# Reading a minibinder interface with organic hydroperoxide resistance protein

The target is organic hydroperoxide resistance protein.

Target sequence: MEPLYTAIAHASGGGRDGHVHTEDDRLDLDIRPPRELGGSGDGTNPEQLFAAGYSACFLSALHGAGKQLVIDTTGAAVSASVSIDKNDEGGYGLAVELDISVPRVSAEEARAVADQAHLLCPYSAATRGNIPVALNLVDEGRTHE

Starting binder: RKLIASLALYADKPGINDAFVFWIFREDGEVRYYFSMAAPGDERNLELLEITKEESEEILREVVEYFKENGLSFDEEAARKFLEKILEQ

The two are predicted to dock like this:
């Protein structure tokens, strides 16, 4: 079985205080701890990269779910909030909240299409049963913050 | 078409990420039932399947039993209400 696509990224330096680039250089980013964790805030971080990837992937799955269910996802938007915190054993864990707007349809239809997107989305497949992921419906394209 | 009801059941246990979603729609005066699952290795994986009313009831009961047998948490009241919705049609 051959993969449909493989992206490669290279990290160097301190990891959370360093540099990352993809092999095709479409991403080329300094990694810095956020100010909330005592860093400079003059770069991005692994949580932002995860949130960006998940929000884009989920939106794509949302449109795919809409085609399957014949639910109009035009103008839909997804915001992903990715949190990192210490667990009780001194390790770290992630949690995700997805804020989902589907402005053309009812709340019930938005929930139905969001649930199907959660099945289709490969990020959701990787996270379900492993870390908390909440699906929140929001009105009128409202974004988190 | 018009959505009458939907139900999503997500496995919530380490190592198990199965998911099951059911829909009831009204289309052109007829009630239609659909089902999707995320369960790697199953031939029905990720397909939106039109099923009969009887299949919807049967599959829902099987999924609920699967959750109970494996100690998986789920919204039992939502599942019961969805079953009632199937039977009302």
């Amino acid at each position: 079985m051959e993969p449909l696509y493989t992206a490669i990224a290279h990290a160097s330096g301190g990891g959370r205080d360093g540099h990352v680039h993809t092999e095709d250089d479409r991403l080329d980013l300094d990694i810095r701890p956020p100010r909330e964790l005592g860093g400079s805030g003059d770069g991005t971080n692994p949580e932002q990269l995860f949130a960006a990837g998940y929000s884009a992937c989920f939106l794509s799955a949302l449109h795919g779910a809409g085609k399957q269910l014949v639910i109009d996802t035009t103008g839909a938007a997804v915001s992903a909030s990715v949190s990192i915190d210490k667990n009780d054993e001194g390790g770290y864990g992630l949690a995700v909240e997805l804020d989902i707007s589907v402005p053309r349809v009812s709340a019930e239809e938005a929930r139905a299409v969001a649930d199907q997107a959660h099945l289709l989305c490969p990020y959701s497949a990787a996270t379900r049963g492993n870390i908390p992921v909440a699906l929140n419906l929001v009105d009128e394209g409202r974004t988190h913050e | 078409r018009k959505l009458i009801a939907s139900l999503a059941l997500y496995a919530d246990k380490p190592g198990i990420n199965d998911a099951f979603v059911f829909w009831i729609f009204r289309e052109d005066g007829e009630v239609r039932y659909y089902f999707s699952m995320a369960a790697p290795g199953d031939e029905r994986n990720l397909e939106l399947l039109e099923i009969t009313k009887e299949e919807s009831e049967e599959i829902l009961r099987e999924v609920v039993e699967y959750f109970k047998e494996n100690g998986l948490s789920f919204d039992e009241e939502a599942a019961r209400k969805f079953l009632e919705k199937i039977l009302e049609q």

Every structure and every effect on binding here is computed rather than measured.

## The strands and their neighbouring loops

Q: The starting design is our first reference. Binder A38, on strand 3, rests against target L119. What does the swap A38Y do?

A: It is predicted to be neutral, and the reference stays. The tyrosine only grazes target L119 and R128, while binder L46 picks up target L120. The ring seems to find little to grip.

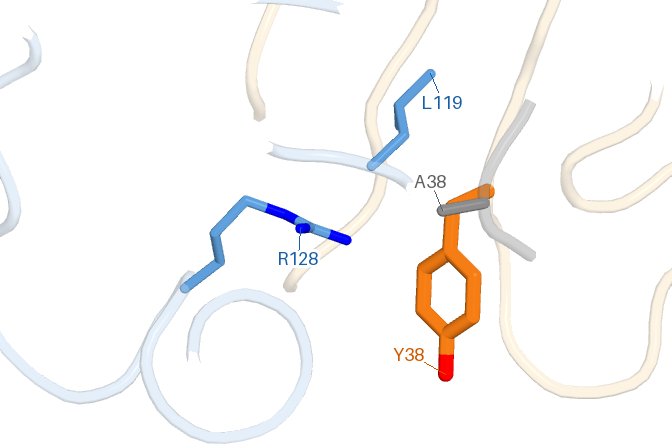
A38Y beside target L119 and R128, with the old side chain gray, the new one orange and target residues blue. The close-ups each come from a single predicted structure, whose polar contacts are dashed; some don't hold up in repeat predictions, and the text doesn't count them.

Q: Binder Y10 hydrogen-bonds to target D115 and lies against D115, H118 and R128. Binder G15 skims target G129, and binder N17 hydrogen-bonds with target R128 and the A125 backbone. How does Y10K/G15T/N17Q fare?

A: The calculation disfavors this candidate and cannot place it reliably. Trading a ring for a positive charge near target R128 may hurt, but the swaps cannot be judged separately.

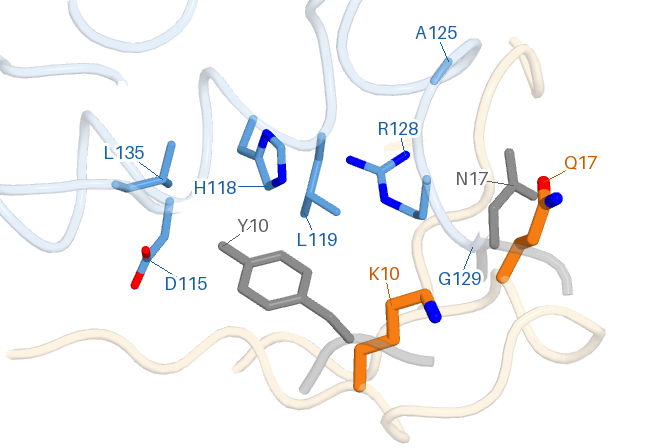
Y10K and N17Q with target D115, H118, L119, A125, R128, G129 and L135.

Q: What about A8R/P14S/W23S? Binder A8 sits against target D115, binder P14 brushes target G129, and binder W23 covers target L69 and Q116.

A: This is predicted to be strongly deleterious, and no dependable binding mode emerges. Arginine may be too long for the alanine's space, or serine may leave a gap.

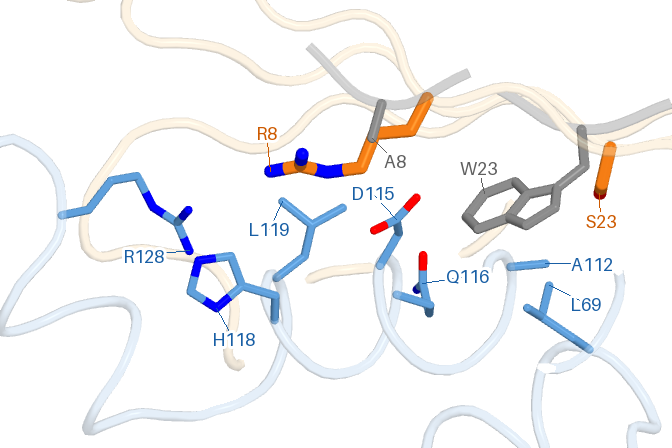
A8R and W23S with target L69, A112, D115, Q116, H118, L119 and R128.

Q: Binder L3 leans on target E108 and E109, while binder A11 and M37 hardly reach target G129 and L119, respectively. What follows from L3K/A11Q/M37F?

A: The candidate is strongly disfavored, and its placement is uncertain. Lysine beside two glutamates looks attractive, but any such attraction apparently fails to offset the combined cost of the swaps.

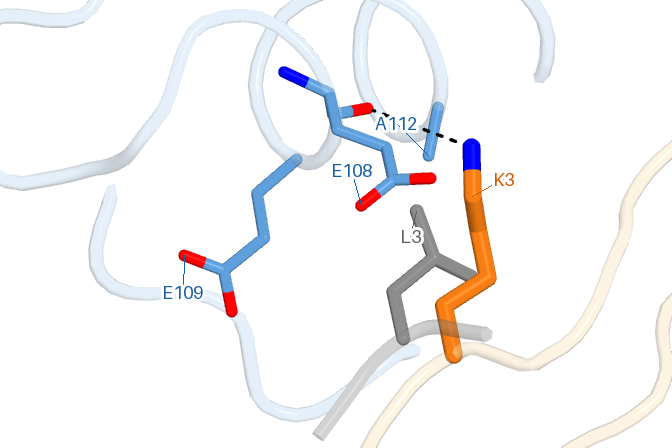
L3K with target E108, E109 and A112.

Q: Binder N17, in a loop, hydrogen-bonds to the target's A125 backbone and, through its own backbone, to target R128, which it also lies against. What happens with N17P?

A: The predicted effect is neutral, so the swap is not kept. Proline still touches target R128, but both hydrogen bonds go, and binder A19 and A38 lose target L119. A stiffer loop may compensate, or those contacts may be worth little.

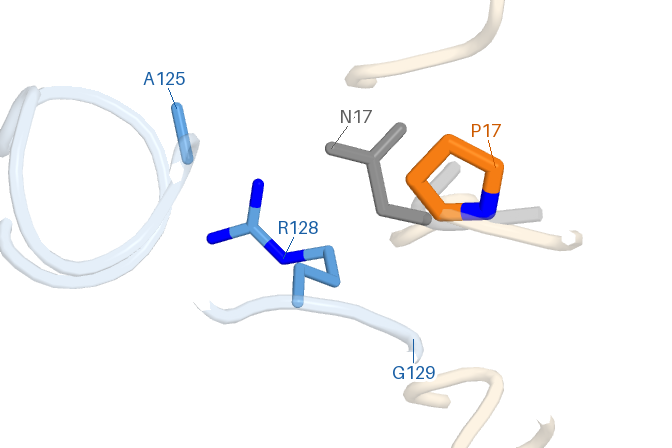
N17P with target A125, R128 and G129.

Q: Binder L3 meets target E108 and E109, binder F25 meets target L69, and binder L48 meets target Q68 and L69. Where does L3S/F25W/L48D lead?

A: It is disfavored by the calculation, with no trustworthy model of the complex. Replacing two leucines with polar residues plausibly removes useful nonpolar contact, though the larger ring could also contribute.

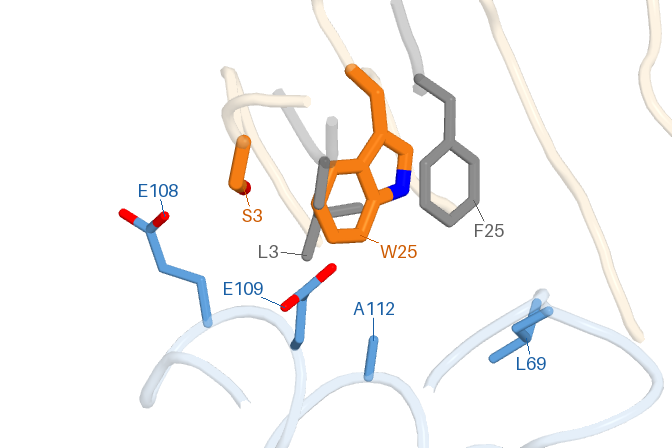
F25W and L3S with target L69, E108, E109 and A112.

Q: Binder P14 makes only glancing contact with target G129. Does P14T matter?

A: Yes, it is predicted to be deleterious, and the binder's position becomes unclear. So faint a contact does not explain this. Proline may instead help hold the loop in shape.

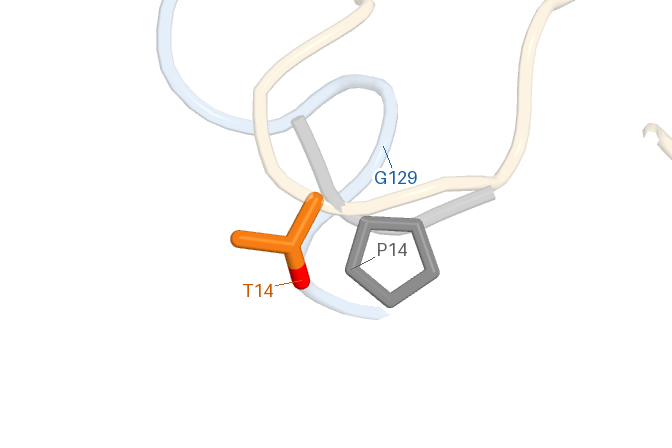
P14T with target G129.

Q: On strand 3, binder S36 hydrogen-bonds to target Q116. How is S36W received?

A: The calculation strongly disfavors it and finds no convincing fit. Tryptophan removes the hydroxyl and adds great bulk, probably more than fits between this strand and the target helix.

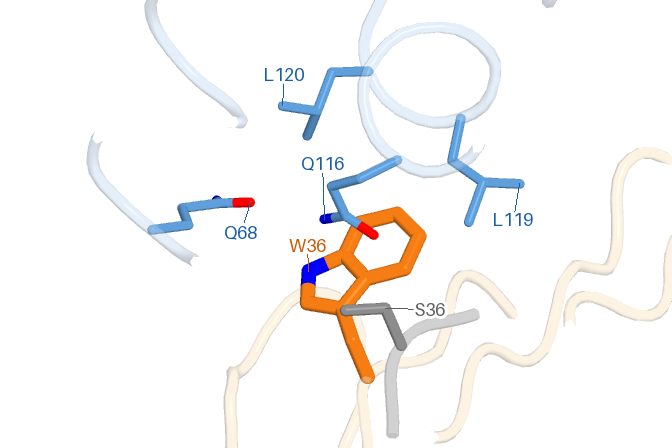
S36W with target Q68, Q116, L119 and L120.

## The face over target D115 and Q116

Q: Binder Y10, on strand 1, hydrogen-bonds to target D115 and lays its ring against target D115, H118 and R128. What does removing its hydroxyl through Y10F do?

A: The swap is predicted to be beneficial, and this candidate becomes the reference. F10 keeps all three neighbours without the hydrogen bond, and binder S36 gains contact with target L119. A hydroxyl must shed water to enter an interface, and this one's bond may not repay that cost.

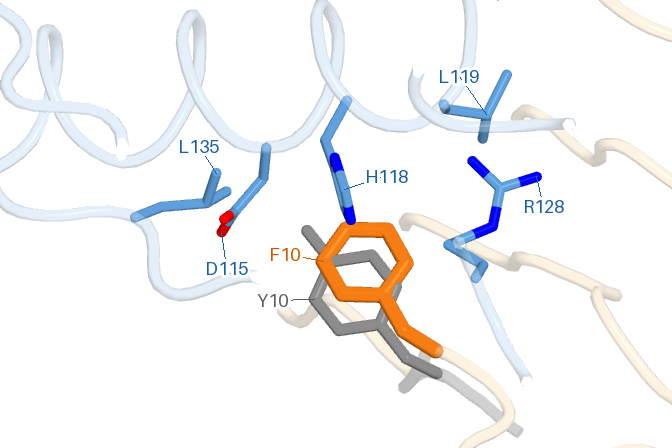
Y10F with target D115, H118, L119, R128 and L135.

Q: Binder N17 bonds with target A125 and R128. On strand 2, binder D18 just reaches target R128, and binder W23 spans target L69 and Q116. What comes of N17P/D18L/W23Q?

A: The calculation strongly favors it, and all three swaps join Y10F in the reference. P17 rests on target R128, L18 only brushes it, and Q23 hydrogen-bonds to target Q116. Binder S6 gains target A112, while binder F10 loses target R128. Since N17P alone is neutral in the starting design, the pairing of two glutamines is a tempting explanation, but no candidate isolates it.

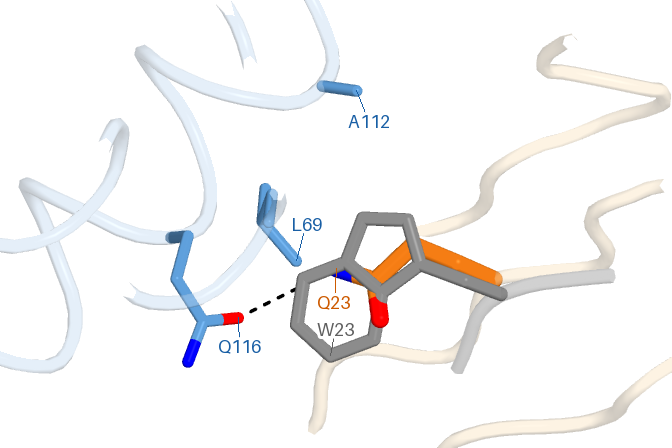
W23Q with target L69, A112 and Q116.

Q: Binder F10 now touches target D115 and H118, binder G15 shares a backbone hydrogen bond with target G129, and binder F25 lies on target L69. What is the verdict on F10H/G15T/F25R?

A: The prediction is strongly deleterious, leaving no reliable complex to inspect. Two nonpolar rings give way to polar groups, and threonine may resist a loop shape open to glycine. Any of these could be responsible.

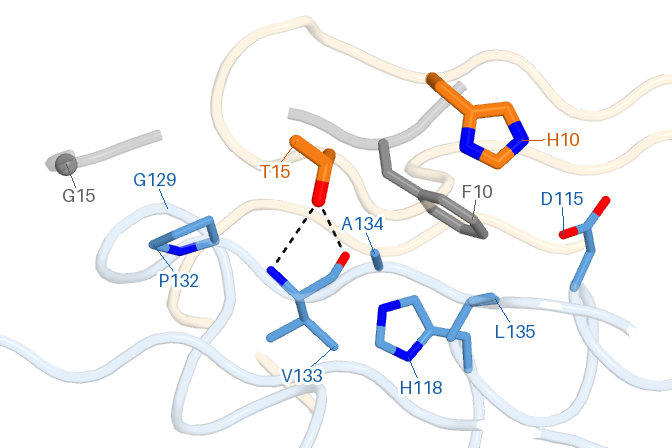
F10H and G15T with target D115, H118, G129, P132, V133, A134 and L135.

Q: Binder S36 bonds to target Q116 and touches target L119. What does the extra methyl group of S36T bring?

A: It is strongly disfavored. Threonine keeps both interactions and also presses on target Q116, while binder L48 loses target Q68. These small shifts hardly explain so large an effect, but together with S36W they suggest that the site has little room beyond serine.

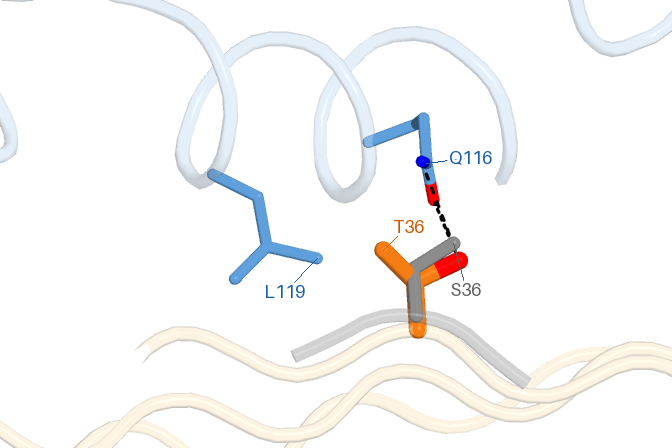
S36T with target Q116 and L119.

## Around target Q68, L69 and L119

Q: Binder R1 hydrogen-bonds to the backbone of target L69 and lies along target V70. How does R1L compare?

A: The swap is predicted to be strongly deleterious. Leucine scarcely reaches either residue, and binder Q23 gains contact with target L69 but loses its bond to target Q116. Arginine's long reach and polar tip probably anchor this edge and help align the strands.

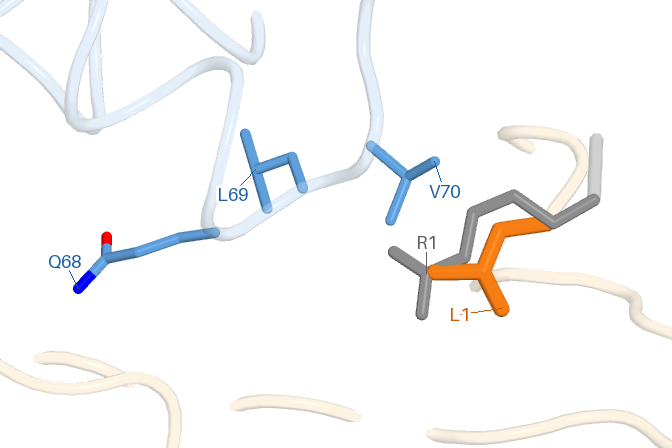
R1L with target Q68, L69 and V70.

Q: Binder L46, in a loop, sets its side chain against target L119 and L120 and bonds through its backbone to target Q68. What results from L46G?

A: This candidate is favored by the calculation and becomes the reference. The G46 backbone bonds to both target Q68 and Q116. Binder F10, V21 and Q23 gain target L135, D115 and L69, respectively, while binder S36 loses target L119. Glycine's small size and flexibility may let the loop settle closer.

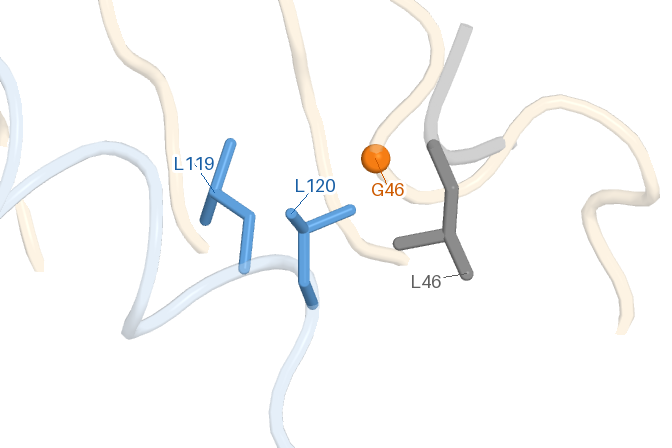
L46G with target L119 and L120.

Q: With the backbone of binder G46 bonded to target Q68 and Q116, what does G46I do?

A: It is predicted to be deleterious, so glycine stays. Isoleucine makes no lasting contact with the target, and binder F10 loses target L135. As with leucine, a bulky side chain seems to hinder the backbone's approach.

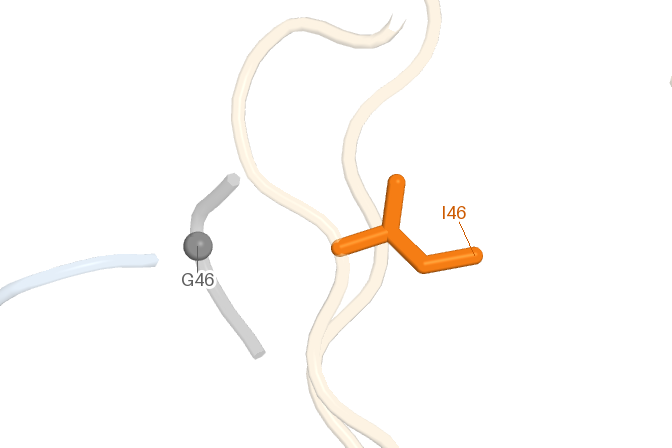
G46I, with the old binder laid onto the new pose and no target residue close enough to be drawn.

Q: Binder F10 contacts target D115, H118 and L135, binder P17 contacts target R128, and binder V21 contacts target D115 and L119. How does F10L/P17I/V21K turn out?

A: The calculation strongly disfavors it and gives no credible arrangement. Burying lysine beside target L119 could be costly even with D115 nearby, though losing the aromatic ring or the rigid proline may matter too.

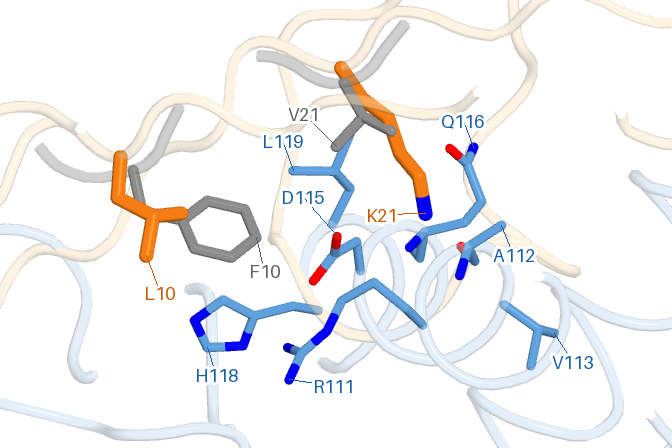
F10L and V21K, with the variant laid onto the earlier design's pose, beside target R111, A112, V113, D115, Q116, H118 and L119.

## The whole interface

The best design carries Y10F/N17P/D18L/W23Q/L46G. The calculation strongly favors it over the start and models its interface with confidence.

Final binder: RKLIASLALFADKPGIPLAFVFQIFREDGEVRYYFSMAAPGDERNGELLEITKEESEEILREVVEYFKENGLSFDEEAARKFLEKILEQ

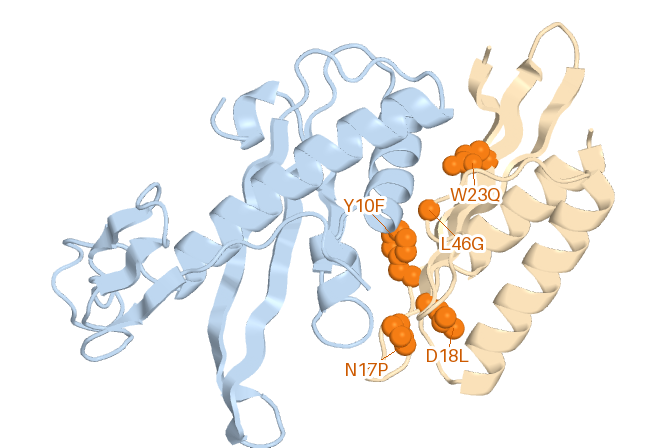
The final complex, with the target pale blue, the binder pale orange and side chains that differ from the start as orange spheres.

The predictions favor a binder that lays mostly nonpolar strand residues along the target helix bearing D115, H118 and L119. Phenylalanine is preferred to tyrosine at binder position 10, supported by L3, A8 and V21, while binder F25 and L48 cover target L69. These supporting residues change only in combined swaps, so their individual importance is uncertain.

Polar contacts in the favored model gather on target Q116, which bonds to binder Q23, S36 and the G46 backbone. The predictions prefer a small serine at binder position 36, glycine at 46, arginine at 1 and proline at 14. Binder P17, L18 and Q23 are favored as a set.

The predictions argue against adding bulk at binder positions 36 or 46, replacing the arginine anchor with leucine, or making several nonpolar contacts polar at once. They also advise care with loop residues, which can matter even when they hardly meet the target.